Our target was NADH dehydrogenase from Clostridia, with this sequence: MDVLVCIGSSCHVRGSYEIMNNLKAMITEKDLDSQVQVKVAFCLGYCKAGVTIKVDEQLVTGVTKENLTEVFDEYVLKKVD

We began with this antibody Fv, its heavy chain (HC) and light chain (LC) each numbered sequentially: VH: EVQLVESGGGLVQPGGSLRLSCAASGFTIDDDLMHWVRQAPGKGLEWVASILPGLGETSYADSVKGRFTISADTSKNTAYLQMNSLRAEDTAVYYCARSDIEKSDTIEFAYWGQGTLVTVSS VL: DIQMTQSPSSLSASVGDRVTITCRASQSIGNALAWYQQKPGKAPKLLIYSASSLQSGVPSRFSGSRSGTDFTLTISSLQPEDFATYYCQQSYGETLTFGQGTKVEIK

This is the structural model for those sequences.
Amino acid sequence: MDVLVCIGSSCHVRGSYEIMNNLKAMITEKDLDSQVQVKVAFCLGYCKAGVTIKVDEQLVTGVTKENLTEVFDEYVLKKVD
Amino acid sequence: EVQLVESGGGLVQPGGSLRLSCAASGFTIDDDLMHWVRQAPGKGLEWVASILPGLGETSYADSVKGRFTISADTSKNTAYLQMNSLRAEDTAVYYCARSDIEKSDTIEFAYWGQGTLVTVSS
Amino acid sequence: DIQMTQSPSSLSASVGDRVTITCRASQSIGNALAWYQQKPGKAPKLLIYSASSLQSGVPSRFSGSRSGTDFTLTISSLQPEDFATYYCQQSYGETLTFGQGTKVEIK
């Protein structure tokens, strides 16, 4: 599973670095490092409401540090068992 | 007065190794996205690798994955490209480039070095 | 990978001509497209970013536009210094991809 985190200007202003670091910490805490990889995306668009990420082929917009646990549970954890 | 100066190009045999350097001035690489882009003689441009020094995140073109490593030393304000297992098709001018990720939602090569030539030949 | 198909491969034009160069993306890339000019022996120079935004210091005769996955660079009135090779470059997702280039030659 690849989780791409957008690093373009709008996403950078909205905390894409913090989102990326927190996702990596959650993945390690759940022992998922061999199954889930967090990578950079150069542009994904839609960063006005929050950070845009892409979980495999699924675009998830409006990601913030406040909703990141819910996003992780719904789109990452649920898919890897 | 942004400047990028590549060095370390030269002649190398197939299977050999070479390390390119990109010395930056007029900005700190910590806050930006740094790239290597190459151009084979008489051919088009090809993106090779990128690094985000503030996060340590890297990306590679498929043609170089497993053979090339991009890195940065923020204390020297310098990016590097370690090239291993070189092939004849790696012969190119290698450009260092910079994107200002705070300026644009898209990624483009706004600043370029002069290029350094790598020739892979027996 | 996202493929960028650039056309034409070359063209001949006279000073004062309107020149158009097209790039077509193999999938949707939004506005994640830039245009570059390159002269022999020189590094490329950024002209247009985000499909239609003019880079600082670039003459206003250069413009970019998008229709779906089709992108166009226009030079409204070709000048002697505009004879060069032009490249498009996409930045959607994980990779950065250039078109194969368009050489603009004097007629």

The structures and binding effects that follow are a prediction model's educated guesses, and none of them was measured.

The first mutant carried two replacements, HC I107F and LC L96Y. Both original side chains rested against the same target residue, F42. Predicted affinity fell sharply, and the antibody could no longer be placed on the target with confidence. Two added aromatic rings may have crowded the space F42 needed, though we could not tell which mattered more. The starting design remained our baseline.

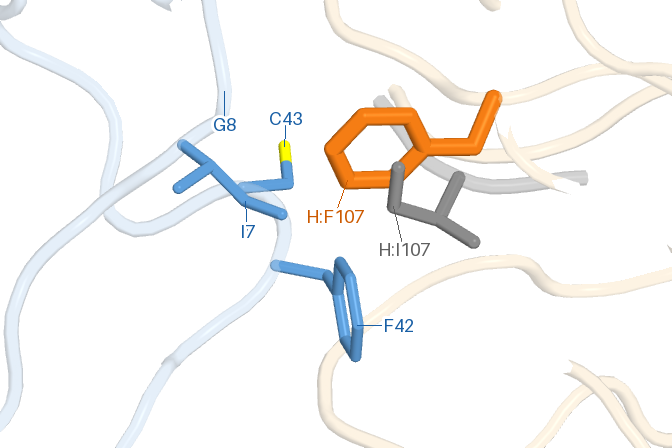
HC I107F, with the old side chain in gray, the new one in orange, and target I7, G8, F42 and C43 in blue. These views use one predicted model apiece and draw its polar contacts as dashes; the description keeps to bonds found in a majority of the models.

Next came HC G54R, S59N and I101Q together. The glycine had no lasting contact, and the serine touched target F42. The isoleucine lay against target H12 and Y17, with a backbone hydrogen bond to S9. This mutant was predicted to bind more tightly, and it became the baseline. HC R54 now reached target Y17, while HC N59 kept the F42 contact and bonded to the backbone of target V40. HC Q101 traded the isoleucine's packing for a bond to the backbone of target I7. Amide side chains make good partners for exposed backbone, which plausibly helped, but the credit belonged to the trio.

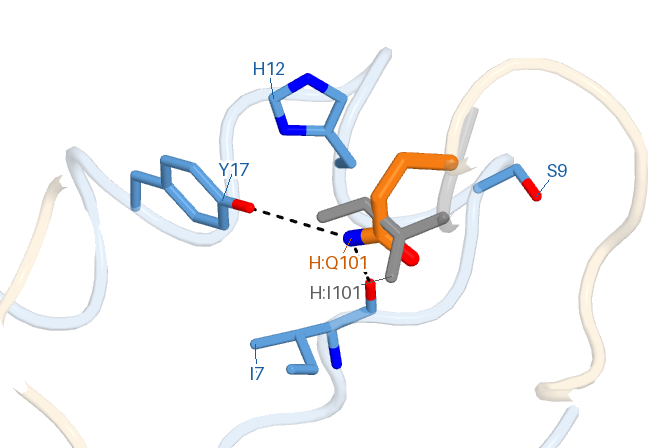
HC I101Q beside target I7, S9, H12 and Y17.

On that new baseline we looked at HC E57Q with HC K103W. The glutamate touched target M20 and V40 and formed a salt bridge with K24, whereas the lysine only grazed target S9. The result was a predicted loss. HC Q57 kept the packing without the salt bridge, and the tryptophan found nothing more to hold. The missing charge pair was a plausible cause, although the tryptophan could have carried its own cost.

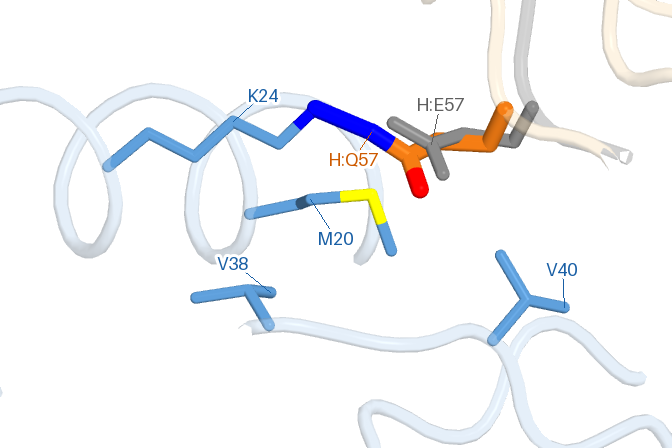
HC E57Q near target M20, K24, V38 and V40.

What about LC S91R combined with LC L96G? The serine made a backbone hydrogen bond to target C43, and the leucine, as we saw, sat against target F42. The pair was predicted to impair binding. LC R91 preserved the backbone bond and even reached F42, but the glycine made no stable contact. An arginine arriving from another position was probably poor compensation for the leucine's hydrophobic surface.

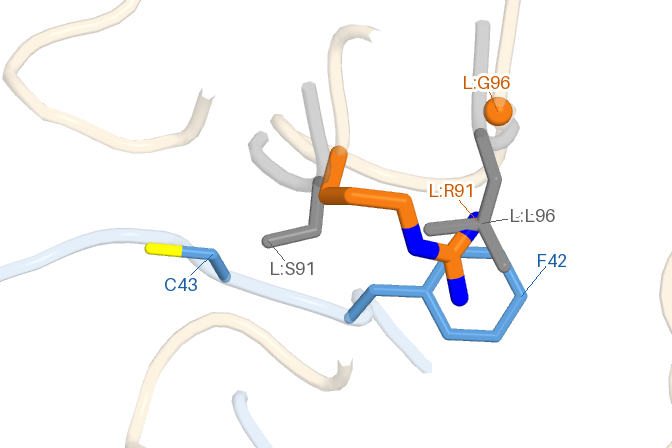
LC S91R and L96G with target F42 and C43.

Then came a single replacement, LC A32L, at an alanine that touched target C43. The mutant was predicted to bind more weakly. The leucine still met C43, but LC S91 lost its backbone bond to that residue, and LC E94 lost its salt bridge to target K39. The extra bulk seemed to have nudged the light chain out of position, a reminder that a replacement can keep its own contact while disturbing others.

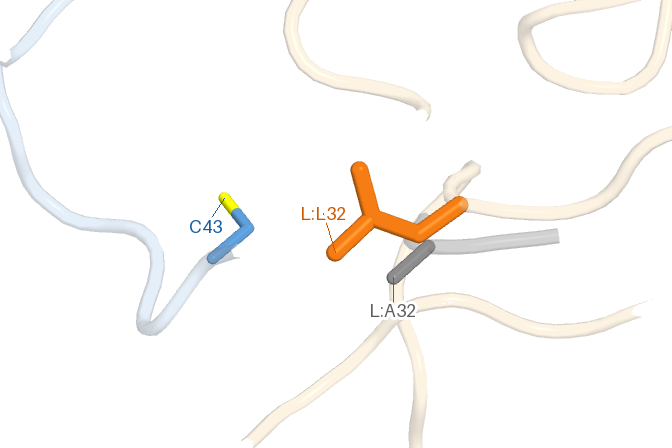
LC A32L next to target C43.

HC E102Y took us to the third heavy-chain loop, where the glutamate barely brushed target S9. Predicted affinity stayed about the same, so the baseline did too. Yet the tyrosine both leaned on target H12 and hydrogen-bonded to it. Those contacts looked attractive, and the structure did not explain why they brought no clear benefit.

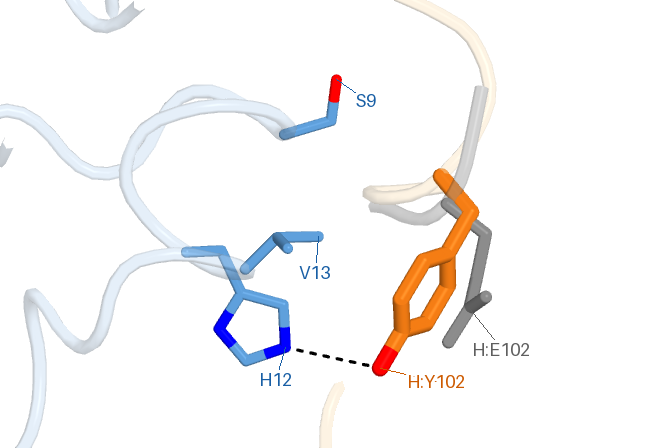
HC E102Y with target S9, H12 and V13.

The following mutant paired that same HC E102Y with HC I107M, replacing the glutamate near target S9 and the isoleucine on target F42. Predicted affinity rose, and both replacements entered the baseline. The tyrosine engaged target H12 as before, and the methionine stayed on F42. Nearby, HC Q101 settled against target H12 and Y17, while LC E94 slipped off target L4. Since the tyrosine alone had made little difference, the methionine appeared responsible, by itself or in partnership. Its flexible, unbranched chain may have fitted around F42 better than a branched or rigid one.

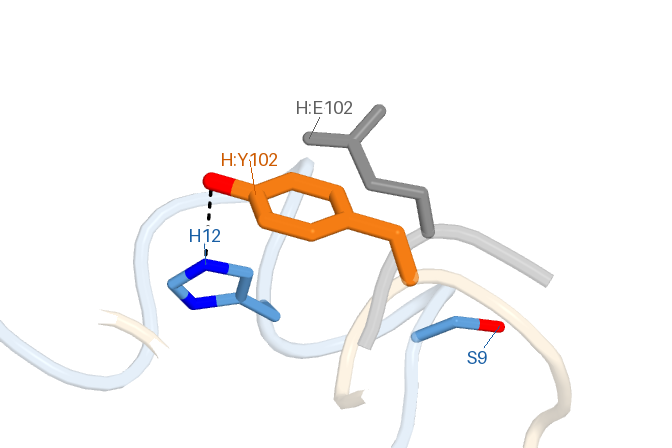
HC E102Y in the double mutant, beside target S9 and H12.

In the same loop we examined HC S104G with HC T106D. The serine was hydrogen-bonded to target S9, and the threonine just skimmed target C43. Together they were predicted to be harmful. Both new residues made backbone bonds to target S9, and the glycine added one to S10. However, HC Q101 came away from target Y17, HC Y102 lost its bond to target H12, and HC D105 lost one to target S9. The loop had apparently rearranged, giving up more than it gained.

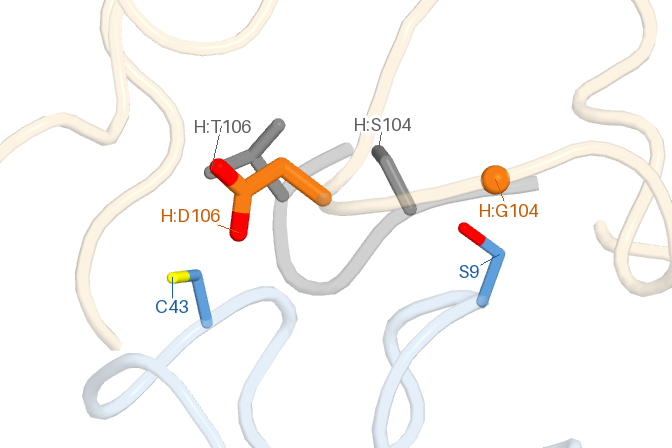
HC S104G and T106D near target S9 and C43, with the old binder laid onto the new pose.

LC L96R brought us back to the leucine that lay against target F42. Here the predicted loss was large, and no reliable bound arrangement emerged. That left no new contacts to inspect, but burying a long, charged side chain in the largely hydrophobic space around F42 was probably costly.

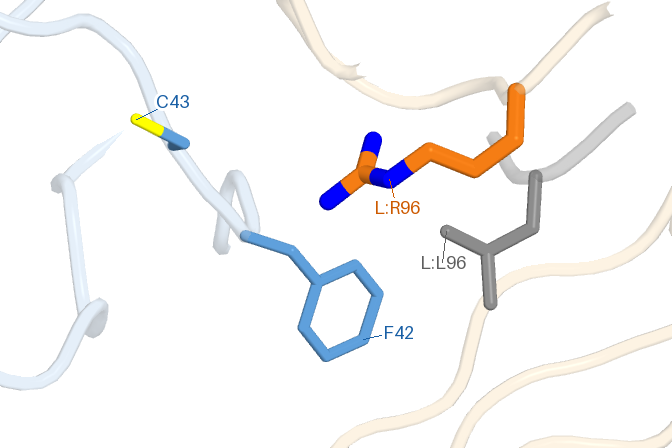
LC L96R beside target F42 and C43.

Another mutant combined HC D30S, HC E57M and LC G30Y. Neither residue at position 30 had a regular partner, while the glutamate held target M20, V40 and K24. The combination was predicted to be harmless but offered no clear gain, and it was not carried forward. HC S30 stayed out of contact, HC M57 packed against all three partners without a salt bridge, and LC Y30 reached target G45 and Y46. So the salt bridge was dispensable in this setting, perhaps because new packing made up for it.

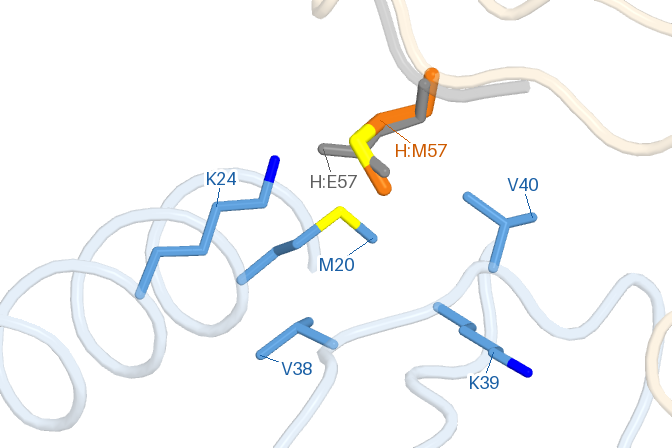
HC E57M among target M20, K24, V38, K39 and V40.

With HC Y102R, we replaced the tyrosine that lay against target H12 and hydrogen-bonded to it. There was essentially no predicted change, and the baseline kept its tyrosine. The arginine gave up both interactions and merely grazed target S9. That agreed with the earlier single replacement here: the contacts from this position to H12 seemed to be worth little on their own.

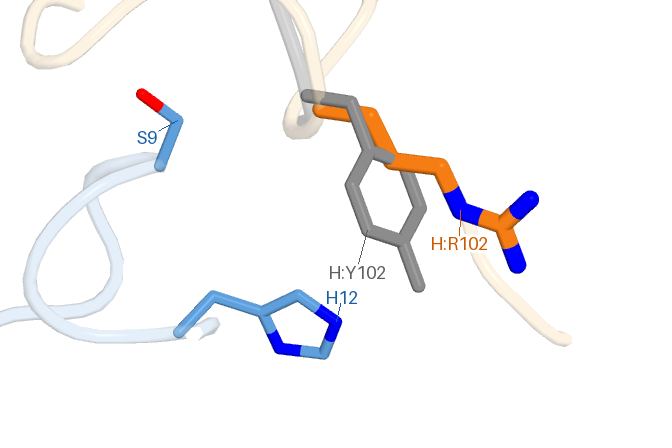
HC Y102R with target S9 and H12.

LC G93S added a small side chain to a glycine whose backbone was hydrogen-bonded to the backbone of target F42 and C43. This mutant was predicted to bind far more weakly, with no trustworthy placement on the target. Glycine allows close approaches and backbone angles that other residues resist, and this loop probably depended on one of those freedoms.

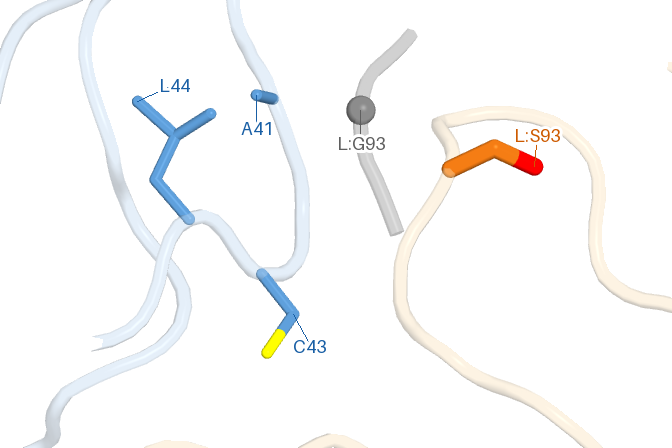
LC G93S near target A41, C43 and L44.

HC L33I moved the branch point of a side chain that touched target I7 and F42. It was predicted to improve binding and joined the baseline. The isoleucine kept I7 and let go of F42, while HC L52 picked up target V40 and HC Y102 picked up target V13. The benefit may therefore have come from a subtle reseating of the neighboring loops.

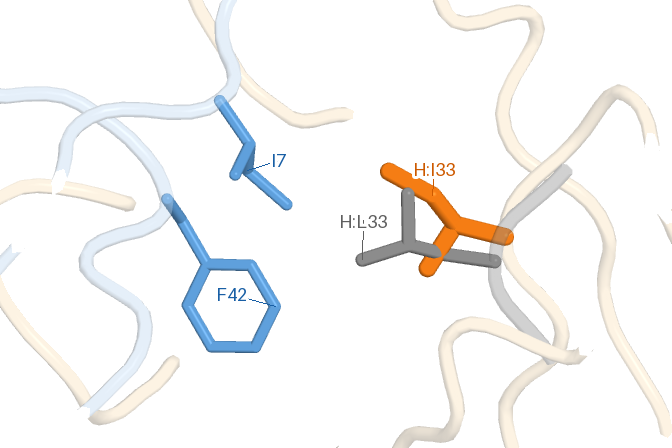
HC L33I with target I7 and F42.

We then had HC N59T, LC S91M and LC Y92S in one mutant. The asparagine bonded to the backbone of target V40 and touched F42, the serine bonded to target C43, and the tyrosine rested on target L44. Predicted affinity fell a long way. All three new residues made only glancing contact. HC W47 also lost target F42, although HC I33 and H35 now reached it. Losing both hydrogen bonds along with the tyrosine's packing likely loosened this whole region, but no single replacement could be blamed.

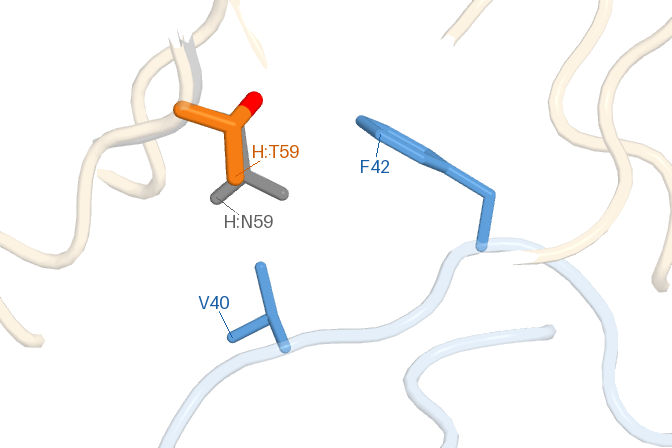
HC N59T beside target V40 and F42.

HC Y102T and HC S104G were tried as a pair. By now the tyrosine contacted target H12 and V13, and the serine still bonded to target S9. The mutant was predicted to bind more weakly than the baseline. The threonine hardly reached the target, and the glycine kept only part of the serine's bonding. HC D105 also lost its bonds to target S9, and HC Q101 its packing on target Y17. Both mutants containing HC S104G had thus disturbed the same neighbors, suggesting that glycine made the loop too flexible, though it was never tested alone.

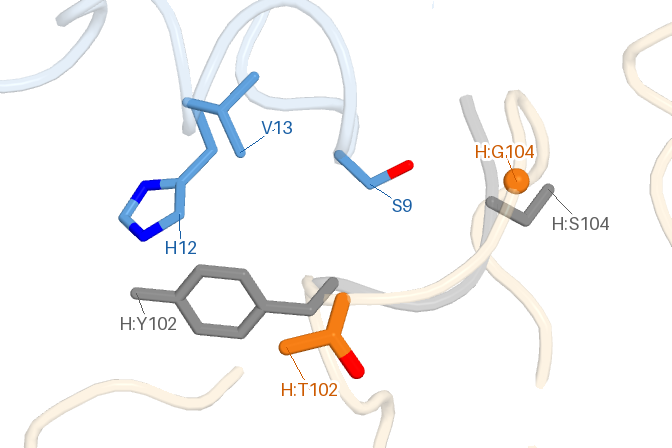
HC S104G and Y102T near target S9, H12 and V13.

HC L52K replaced a leucine that sat among target I7, Y17 and V40. It was predicted to impair binding. The lysine retained I7 and V40 but lost Y17, and gains elsewhere, such as HC L55 meeting target M20, evidently did not compensate. Lysine's carbon chain could imitate part of a leucine, but its charged tip probably suited this hydrophobic patch poorly.

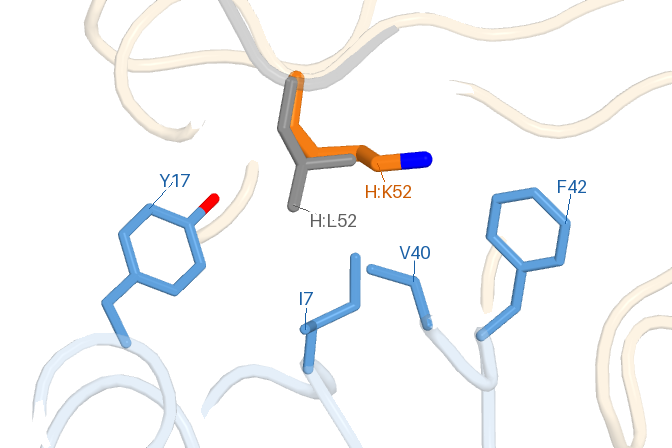
HC L52K among target I7, Y17, V40 and F42.

The best design overall therefore carried HC L33I, G54R, S59N, I101Q, E102Y and I107M, with the light chain unchanged. It had a confidently modelled interface and was predicted to bind far more tightly than the starting antibody. Its sequence was: VH: EVQLVESGGGLVQPGGSLRLSCAASGFTIDDDIMHWVRQAPGKGLEWVASILPRLGETNYADSVKGRFTISADTSKNTAYLQMNSLRAEDTAVYYCARSDQYKSDTMEFAYWGQGTLVTVSS VL: DIQMTQSPSSLSASVGDRVTITCRASQSIGNALAWYQQKPGKAPKLLIYSASSLQSGVPSRFSGSRSGTDFTLTISSLQPEDFATYYCQQSYGETLTFGQGTKVEIK

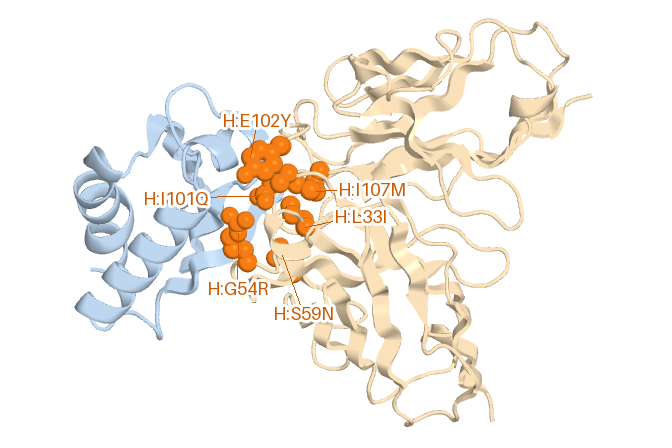
The whole final complex, with the target in pale blue, the binder in pale orange, and side chains that differ from the start as orange spheres.

So what did this target want from a binder? Above all, the predictions favored a snug, uncharged enclosure for target F42, built from HC W47, S50, N59 and M107 together with LC L96. Beside it, they favored small residues at LC A32 and especially LC G93, with the backbone of LC S91 and G93 bonding to the target's backbone around C43.

Across target I7, Y17 and V40, the preferred design combined aliphatic side chains at HC I33, L52 and L55 with amides at HC N59 and Q101 that reached the target's backbone. HC S104 and D105 held target S9 and S10 through hydrogen bonds. Glutamates at HC 57 and LC 94 met target K24 and K39, although methionine was tolerated at HC 57 in one combination. HC 102 accepted quite different side chains.

The predictions argued against adding aromatic bulk around target F42, shrinking LC L96, or putting a positive charge at LC 96 or HC 52. They also disfavored enlarging LC A32 or G93, and combinations that put glycine at HC 104 or stripped away the hydrogen bonds to the backbone of target V40 and C43.